The starting design was an antibody Fv that sat on its target, the thiamine biosynthesis protein ThiS from Alteromonadales, mainly through its VH loops. Every structure and binding effect described here came from computation, with nothing measured.

Target sequence: MKIHINGEPLNLENGASTEENGKVKDTTVADALQQYLSQKQQEMSFAVALNSDFVNKSQYANRLLKDGDSIDVLFPIHGG

Starting design: VH: QVQLQESGPGLVKPSETLSLTCTVSGYSITDFVLLNWIRQPFGKGLEWMGYIFHGDRTKFNPSLKNRVTISRDTSKNQFSLKLSSVTAADTAVYYCARYDIDTDALYWGQGTTVTVSS VL: DIQMTQSPSSLSASVGDRVTITCRASQDIDDLLNWYQQKPGKAPKLLIYYADTLESGVPSRFSGSGSGTDYTFTISSLQPEDIATYFCQQDYKSPWTFGGGTKLEIK

The predicted pose of the binder on its target:
């Protein structure tokens, strides 16, 4: 599966839809974040948009990805 | 203390575009927040209309998608609602609200009444 | 869309009574449920978020509980200033939706 995260291409190991024991393997927002973010970044506060739609933190593990999806990871910015 | 205040015309004619502005004080709208419009039509309860998020990302209630535009002006710390082709069913109190990603909850403005009438 | 069924639609109780309001979601919303108080002519005010967490500055007589599809809001001892309409809201999945509200009156 190929997606974009913050404009950069990312290949996820579970990118091919493959049935195994009659079940499709799912790739989630959480999988992409774990692969893309450094350990330091994972400890920071951040927000996520999937195809411009906000995703709650509690849904990262449940929000499925498909080939060509675009994820934005947004770190806090203080306006002035 | 964050404050949100709606402003705009209280009376709009059928088929025209309803336009409202929310002025935010005590918080920068460029910070981590989803900026929402919610309305309370007479007799129908509360209806979420949509939000605008960092980077001008938007999401709209599908029932209103074709009629709703939400935009922001970061230099004025304001965001706006446009609702096209209004009818009497769009008569409501309109609230702006910020969504806090730490509480996953809404913090509401004071509300403004818009009446759609000839 | 996730439907939020709130009951009762209205309630009359005496000062000091325990008050209970329920919300049922049409699917599991993973505790992403908020409770708001709306006094007449005023904007809604957040009381409880994430099903059971009390917002700062909210009196401890207010509480929330539940999980999955079934959620409960409780006032342990009703006070005169608690006259309001109360409503629940889910933000688990867009469009975000609200319960129909419970109008609370003091008898």
């Amino acid at each position: 599966m190929k997606i974009h995260i913050n404009g950069e291409p990312l290949n996820l190991e579970n990118g091919a839809s493959t049935e195994e024991n009659g079940k499709v393997k799912d790739t989630t927002v959480a999988d992409a974040l774990q692969q893309y973010l450094s350990q330091k970044q994972q400890e920071m506060s951040f927000a996520v948009a999937l195809n411009s739609d906000f995703v709650n933190k509690s849904q990262y593990a449940n929000r499925l990805l498909k080939d060509g999806d675009s994820i934005d990871v947004l770190f806090p910015i203080h306006g002035g | 203390q964050v404050q949100l205040q709606e402003s705009g015309p209280g009376l709009v004619k059928p088929s025209e575009t309803l336009s409202l502005t929310c002025t935010v004080s005590g918080y920068s709208i460029t910070d981590f927040v989803l900026l929402n419009w919610i309305r309370q039509p007479f007799g129908k309860g509360l209806e979420w209309m949509g939000y605008i998020f960092h980077g001008d990302r938007t999401k709209f209630n599908p029932s209103l998608k074709n009629r709703v535009t939400i935009s922001r002006d970061t230099s004025k710390n304001q965001f706006s609602l446009k609702l096209s082709s209004v009818t009497a069913a769009d008569t409501a109190v309109y609230y702006c609200a910020r969504y806090d990603i730490d509480t996953d909850a809404l913090y509401w403005g004071q509300g403004t009444t818009v009446t759609v009438s000839s | 869309d996730i439907q939020m069924t709130q009951s009762p639609s209205s309630l009359s109780a005496s000062v000091g009574d325990r008050v209970t309001i329920t919300c049922r979601a049409s699917q599991d919303i993973d505790d992403l449920l908020n409770w708001y108080q709306q006094k007449p002519g005023k904007a809604p005010k957040l009381l409880i978020y994430y099903a059971d967490t009390l917002e700062s500055g909210v009196p401890s007589r207010f509480s929330g509980s539940g999980s999955g599809t079934d959620y409960t809001f409780t006032i342990s001892s009703l006070q005169p200033e608690d006259i309001a309409t109360y409503f629940c809201q889910q933000d688990y999945k867009s469009p975000w939706t609200f319960g129909g509200g419970t109008k609370l009156e003091i008898k």

Numbering runs sequentially along each chain rather than following an antibody scheme. At the centre of the site, target F54 was surrounded by VH L34, Y51, F53, Y99 and I101, with Y51 also hydrogen bonding to its backbone. VH F32 lay across target F46, A47, L74, F75 and P76. Around this nonpolar core, VH R57 and K59 formed salt bridges with target D72 and D53 respectively, VH Y99 hydrogen bonded to target N56, and VL Y92 rested against target Q59. This design was the first template, meaning the best design so far, on which each variant was built and against which it was judged.

With VH Y99->W/I101->E, binding was expected to decrease relative to the template. Both CDR-H3 residues had touched target F54, and the variant could not be placed reliably on the target. Tryptophan is bulkier and lacks the hydroxyl of tyrosine, while glutamate would bring a charge to the nonpolar surface of target A47 and F54. Either could have been responsible.

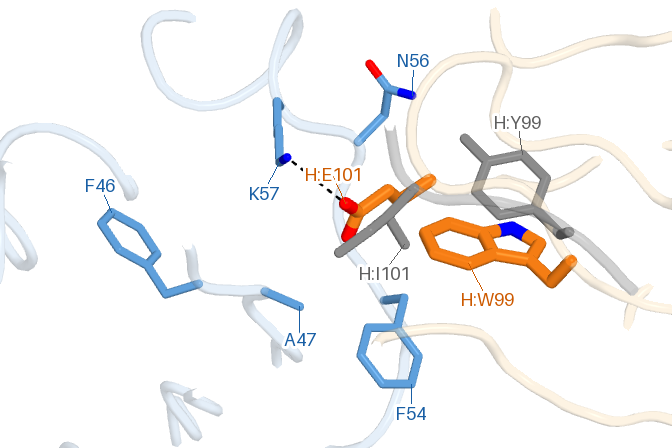
VH Y99->W/I101->E near target A47, F54 and N56, with old side chains in gray, new ones in orange and target residues in blue. Throughout, dashed lines are the polar contacts of just the one model drawn; the text goes by what most predictions agree on, which may be fewer bonds.

The VH F53->M/H54->P variant was predicted to engage the target more strongly than the template did. In CDR-H2, VH M53 kept the contact with target L74 and reached A49, giving up A47 and F54. VH P54 lay against target L74, as the histidine had. A flexible methionine and a loop-stiffening proline may suit this aliphatic strand surface better than two aromatic rings, although their contributions could not be separated. The salt bridge from VH K59 to target D53 disappeared, yet both edits were carried forward in the new template.

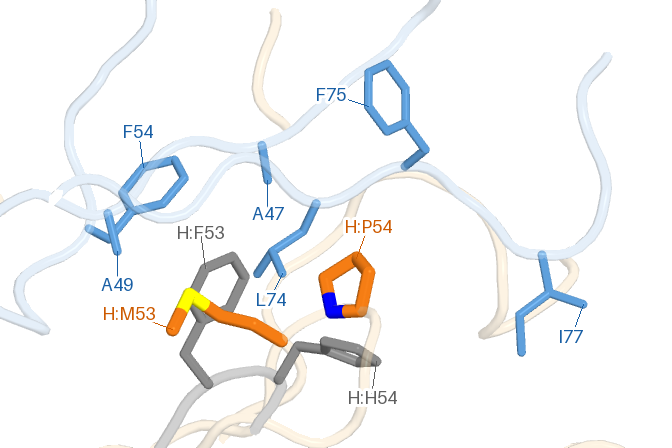
VH F53->M/H54->P beside target A47, A49, F54 and L74.

Taken alone, VH R57->K was predicted to bind about as tightly as the template. The lysine preserved the salt bridge with target D72 but lost the arginine's packing against D72 and L74, while VH D31 picked up target H78. This suggested that the positive charge mattered more than the shape of the group carrying it. The template kept its arginine.

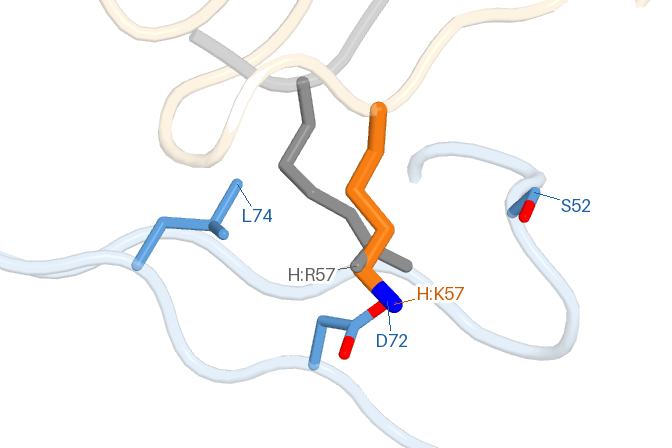
VH R57->K with target S52, D72 and L74.

For VH L34->Q/M53->L with VL L32->A, binding was expected to stay roughly level. VH Q34 still met target F54, and VH L53 traded target A49 for F54 while holding L74. The small VL A32 lost target N56 and only grazed Q59. Elsewhere, VH V33 and P54 gained contacts and the salt bridge from VH K59 to target D53 returned. Gains and losses may have cancelled, and none of these edits was kept.

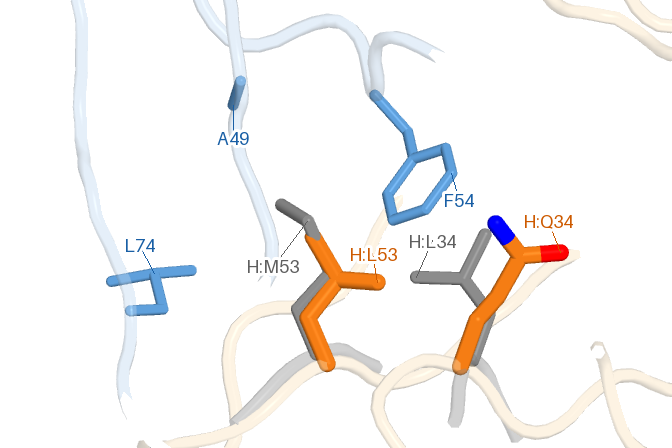
VH L34->Q/M53->L with target A49, F54 and L74.

The VH K59->L variant engaged the target more strongly than the template in the prediction. Both the lysine and the leucine merely brushed target S52 and D53, so local contacts did not explain the gain. The pose shifted, however: VH Y99 settled against target N56, VH I101 against F54, and VH D102 formed a hydrogen bond to S45, while VL L32 left target N56. Removing a charge that had no firm partner may have let the Fv seat better. This variant became the template.

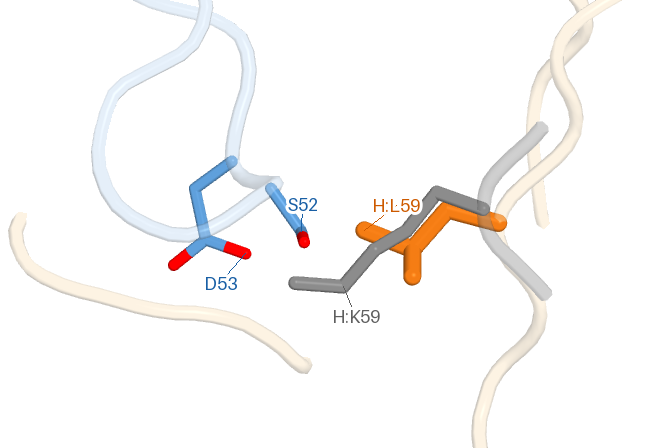
VH K59->L next to target S52 and D53.

Together, VH R57->M/Y99->F gave a variant predicted to bind far less tightly than the template. No dependable pose emerged. Methionine cannot replace the arginine's salt bridge with target D72, and phenylalanine removes the hydroxyl from a ring that had lain against target F54 and N56. Stripping polar groups from opposite sides of the core may have left too little to orient the Fv.

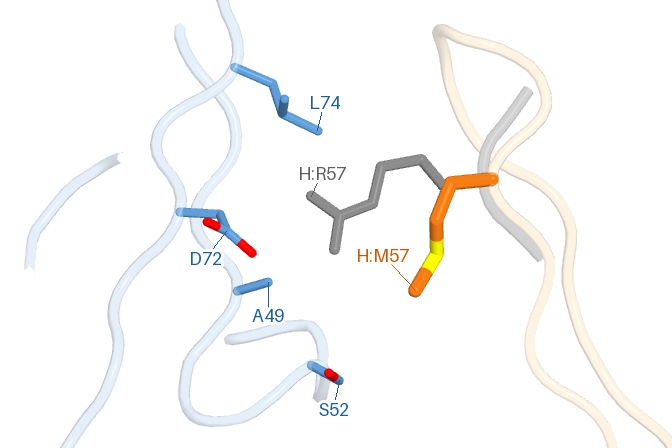
VH R57->M, laid onto the template's pose, with target S52, D72 and L74.

With VH F32->L, binding was expected to fall. The leucine in CDR-H1 still touched target S45, F46 and P76 but no longer reached A47 or F75. CDR-H2 gained some packing, whereas VH Y99 lost target N56, VL Y50 lost N62, and VL D91 lost its hydrogen bond to Q59. Since this was a single edit, it was good evidence that the broad phenyl ring covered this patch better than a smaller branched side chain.

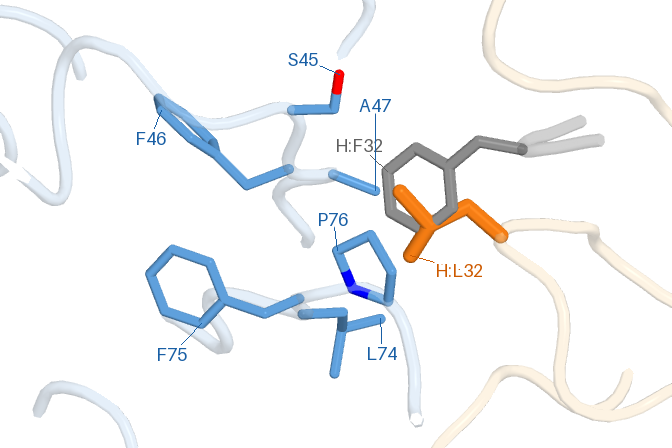
VH F32->L against target S45, F46, A47, F75 and P76.

The VH L59->R/Y99->F variant was modelled as engaging the target less strongly than the template. VH R59 reached target S52 but made no salt bridge with D53. VH F99 kept target F54 and lost N56, and VL L32 came away from target R63. Both the restored charge and the missing hydroxyl were plausible costs. Because phenylalanine at VH 99 allowed a pose here, the earlier loss of one probably owed something to VH R57->M.

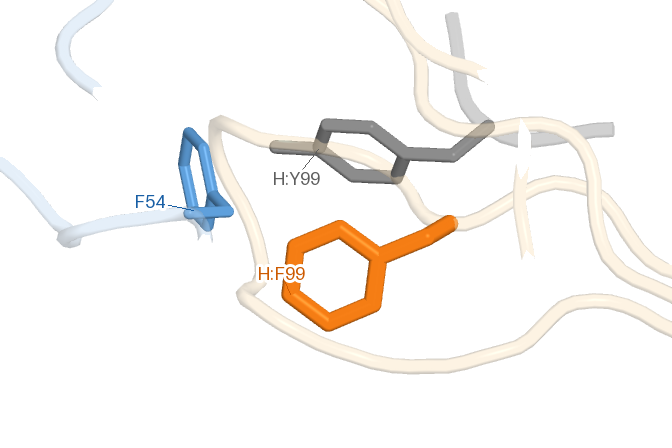
VH Y99->F beside target F54, with the old binder laid onto the new pose.

In combination, VH M53->F/L59->K/I101->L yielded an Fv predicted to bind less tightly than the template. The first two edits restored starting residues. VH F53 contacted target A49 and L74, VH K59 again only skimmed S52 and D53, and VH L101 met F54 as the isoleucine had. VH D104 gained target N56, but VH Y99 lost it, and the hydrogen bond from VH D102 to target S45 went too. Those losses partly undid what had arrived with VH K59->L, which pointed to the returning lysine without isolating it.

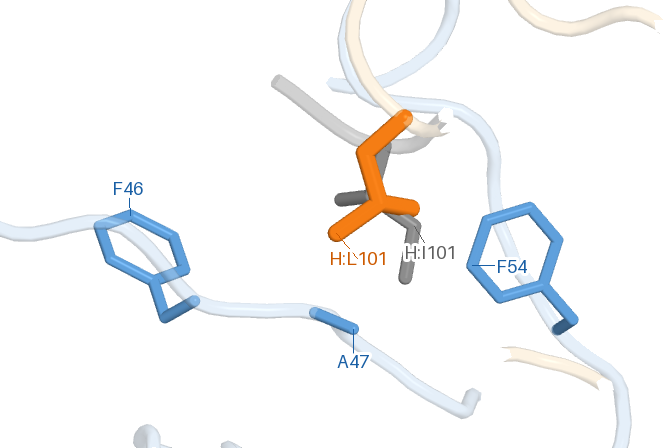
VH I101->L with target F46, A47 and F54.

For VH P54->S/Y99->R, binding was expected to drop steeply, and the model found no convincing placement. The proline had only lightly touched target A47 and L74, though serine could have loosened its loop. Arginine at VH 99 replaced an aromatic partner of target F54 with a positive charge close to target K57, which seemed the likelier problem.

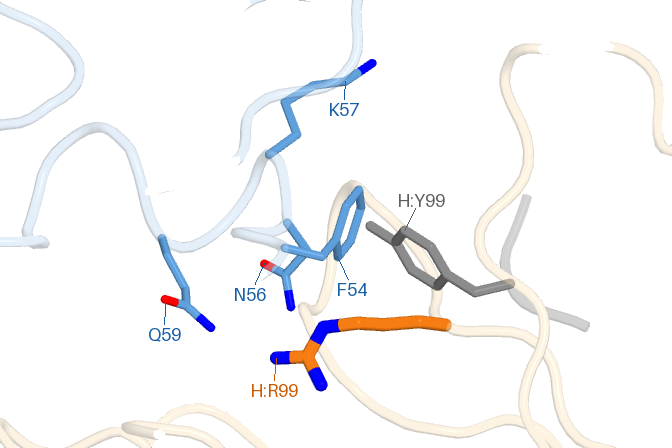
VH Y99->R, laid onto the template's pose, with target F54, N56, K57 and Q59.

The variant combining VH R57->M/Y99->F with VL K93->R was predicted to engage the target far less strongly than the template. Its position on the target was again uncertain. VL K93 had been at the very edge of the site, near target D53, and a conservative change there evidently could not make up for the paired VH edits, which removed both the charge facing target D72 and the tyrosine hydroxyl.

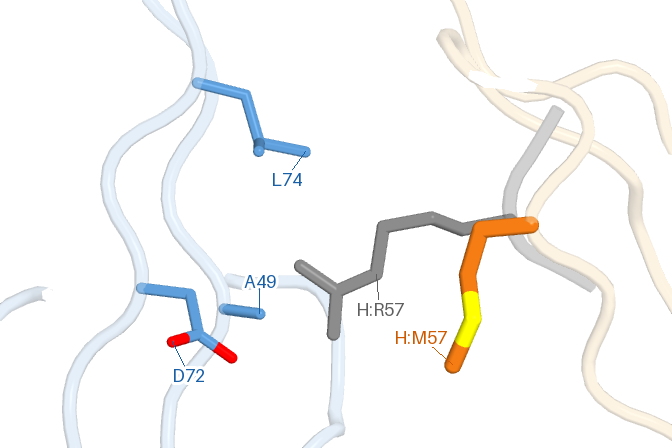
VH R57->M, overlaid on the template's pose, with target A49, D72 and L74.

Carrying both VH P54->L and VL L32->Q, the Fv was computed to bind less tightly than the template. Locally both edits seemed productive: VH L54 leaned on target L74, and VL Q32 contacted N56 and hydrogen bonded to S58 and Q59 in the target's helix. But the pose moved, and VH F32 lost target F46, A47 and F75. Exposed hydrogen bonds compete with water, and these probably did not repay the lost nonpolar burial.

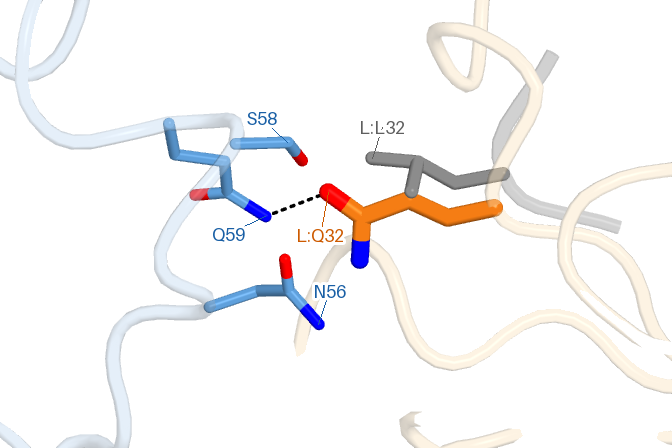
VL L32->Q with target N56, S58 and Q59, the old binder laid onto the new pose.

With VH L34->W/I101->M and VL D30->L, binding was expected to decrease sharply. The complex could not be modelled with confidence. VH L34 and I101 had both flanked target F54, so a bulky tryptophan and a longer methionine may have crowded that ring. VL D30 had been only marginally in contact with target N62 and L64, but its replacement could not be excluded as a cause.

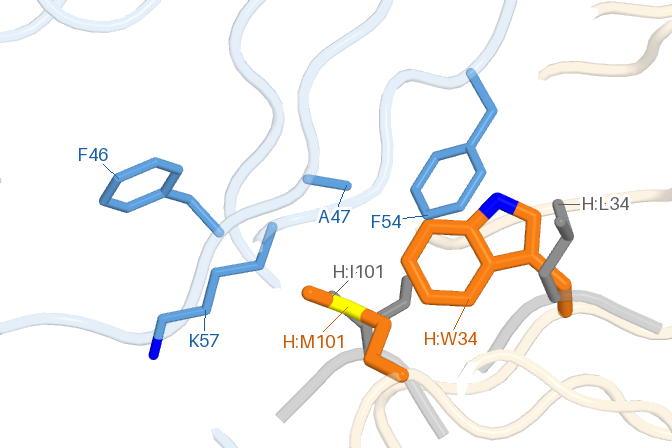
VH L34->W/I101->M around target F46, A47, F54 and K57.

The VH D102->L variant engaged the target less strongly than the template in the computation. The backbone hydrogen bond to target K57 survived, but leucine could not keep the side-chain bond to S45. Contacts elsewhere were reshuffled, with VH F32 gaining target L74 and VH Y99 losing N56. Beside a serine and a lysine on the target, a small acidic residue appeared to fit better than a hydrophobic one.

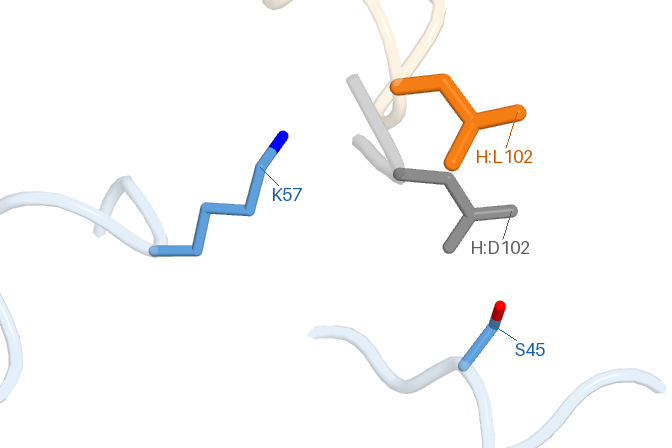
VH D102->L with target S45 and K57.

As a set, VH Y51->M/I101->V and VL D91->S gave a variant predicted to bind more tightly than the template. VH M51 stayed against target F54 without the tyrosine's hydrogen bond to its backbone, and VH V101 withdrew from F54 to a faint contact with K57. VL S91 exchanged a hydrogen bond to target Q59 for a backbone-mediated one with N56. The pose shifted, bringing VH M53 onto target L74 and VH P54 onto L74 and F75, while VH F32 lost F75, VH Y99 its packing against N56, and VH D102 its bond to S45. Smaller side chains may have let the Fv settle more comfortably, though no single edit could be credited. All three entered the template.

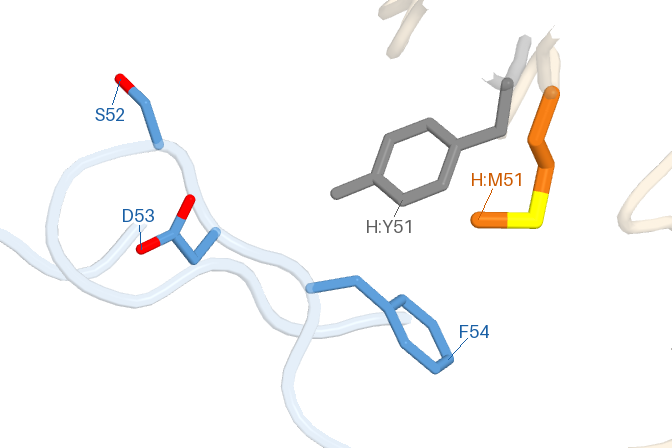
VH Y51->M with target S52, D53 and F54.

For VH D31->E/F32->Y/L34->Y, binding was expected to weaken. VH E31 stayed peripheral, near target P76. VH Y32 gained a hydrogen bond to the backbone of target F46 but lost A47 and P76, and VH Y34 touched both A47 and F54. VH G55 made a new backbone bond with target F75, but VH M53 and P54 came off L74, and P54 off F75. The larger rings may have displaced CDR-H2 from that surface, and the template stood.

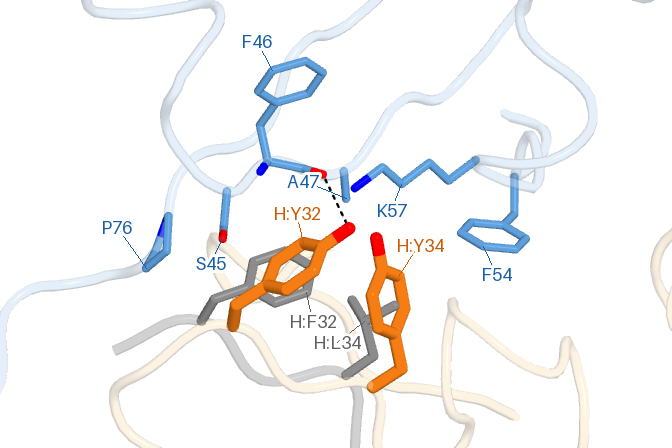
VH F32->Y/L34->Y with target S45, F46, A47, F54 and P76.

The best design overall therefore carried VH Y51->M/F53->M/H54->P/K59->L/I101->V and VL D91->S. It was predicted to bind far better than the starting design, with moderate confidence in the modelled interface.

Final design: VH: QVQLQESGPGLVKPSETLSLTCTVSGYSITDFVLLNWIRQPFGKGLEWMGMIMPGDRTLFNPSLKNRVTISRDTSKNQFSLKLSSVTAADTAVYYCARYDVDTDALYWGQGTTVTVSS VL: DIQMTQSPSSLSASVGDRVTITCRASQDIDDLLNWYQQKPGKAPKLLIYYADTLESGVPSRFSGSGSGTDYTFTISSLQPEDIATYFCQQSYKSPWTFGGGTKLEIK

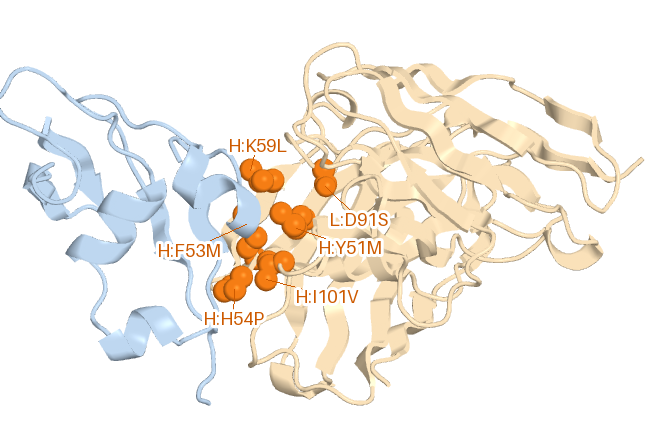
The whole final complex, with the target in pale blue, the binder in pale orange and side chains that differ from the start as orange spheres.

The predictions favored a close but uncrowded nonpolar fit around target F54, supplied in the final model by VH L34, M51 and Y99 and VL W96. They favored phenylalanine at VH 32 over target S45, F46, A47 and P76, and methionine and proline at VH 53 and 54 over the L74 and F75 surface. At the rim, they favored a positive residue at VH 57 for target D72, aspartate at VH 102 for target K57, and tyrosine at VH 99, which hydrogen bonded to target N56 in the final model. VH D104 and VL D30, L32, S91 and Y92 covered the stretch from target N56 to Q59, while VH 59 did best uncharged. The predictions argued against variants that put added bulk or charge beside target F54, replaced VH Y99, or gained hydrogen bonds at the expense of nonpolar packing, although most of those changes were tested only alongside other edits.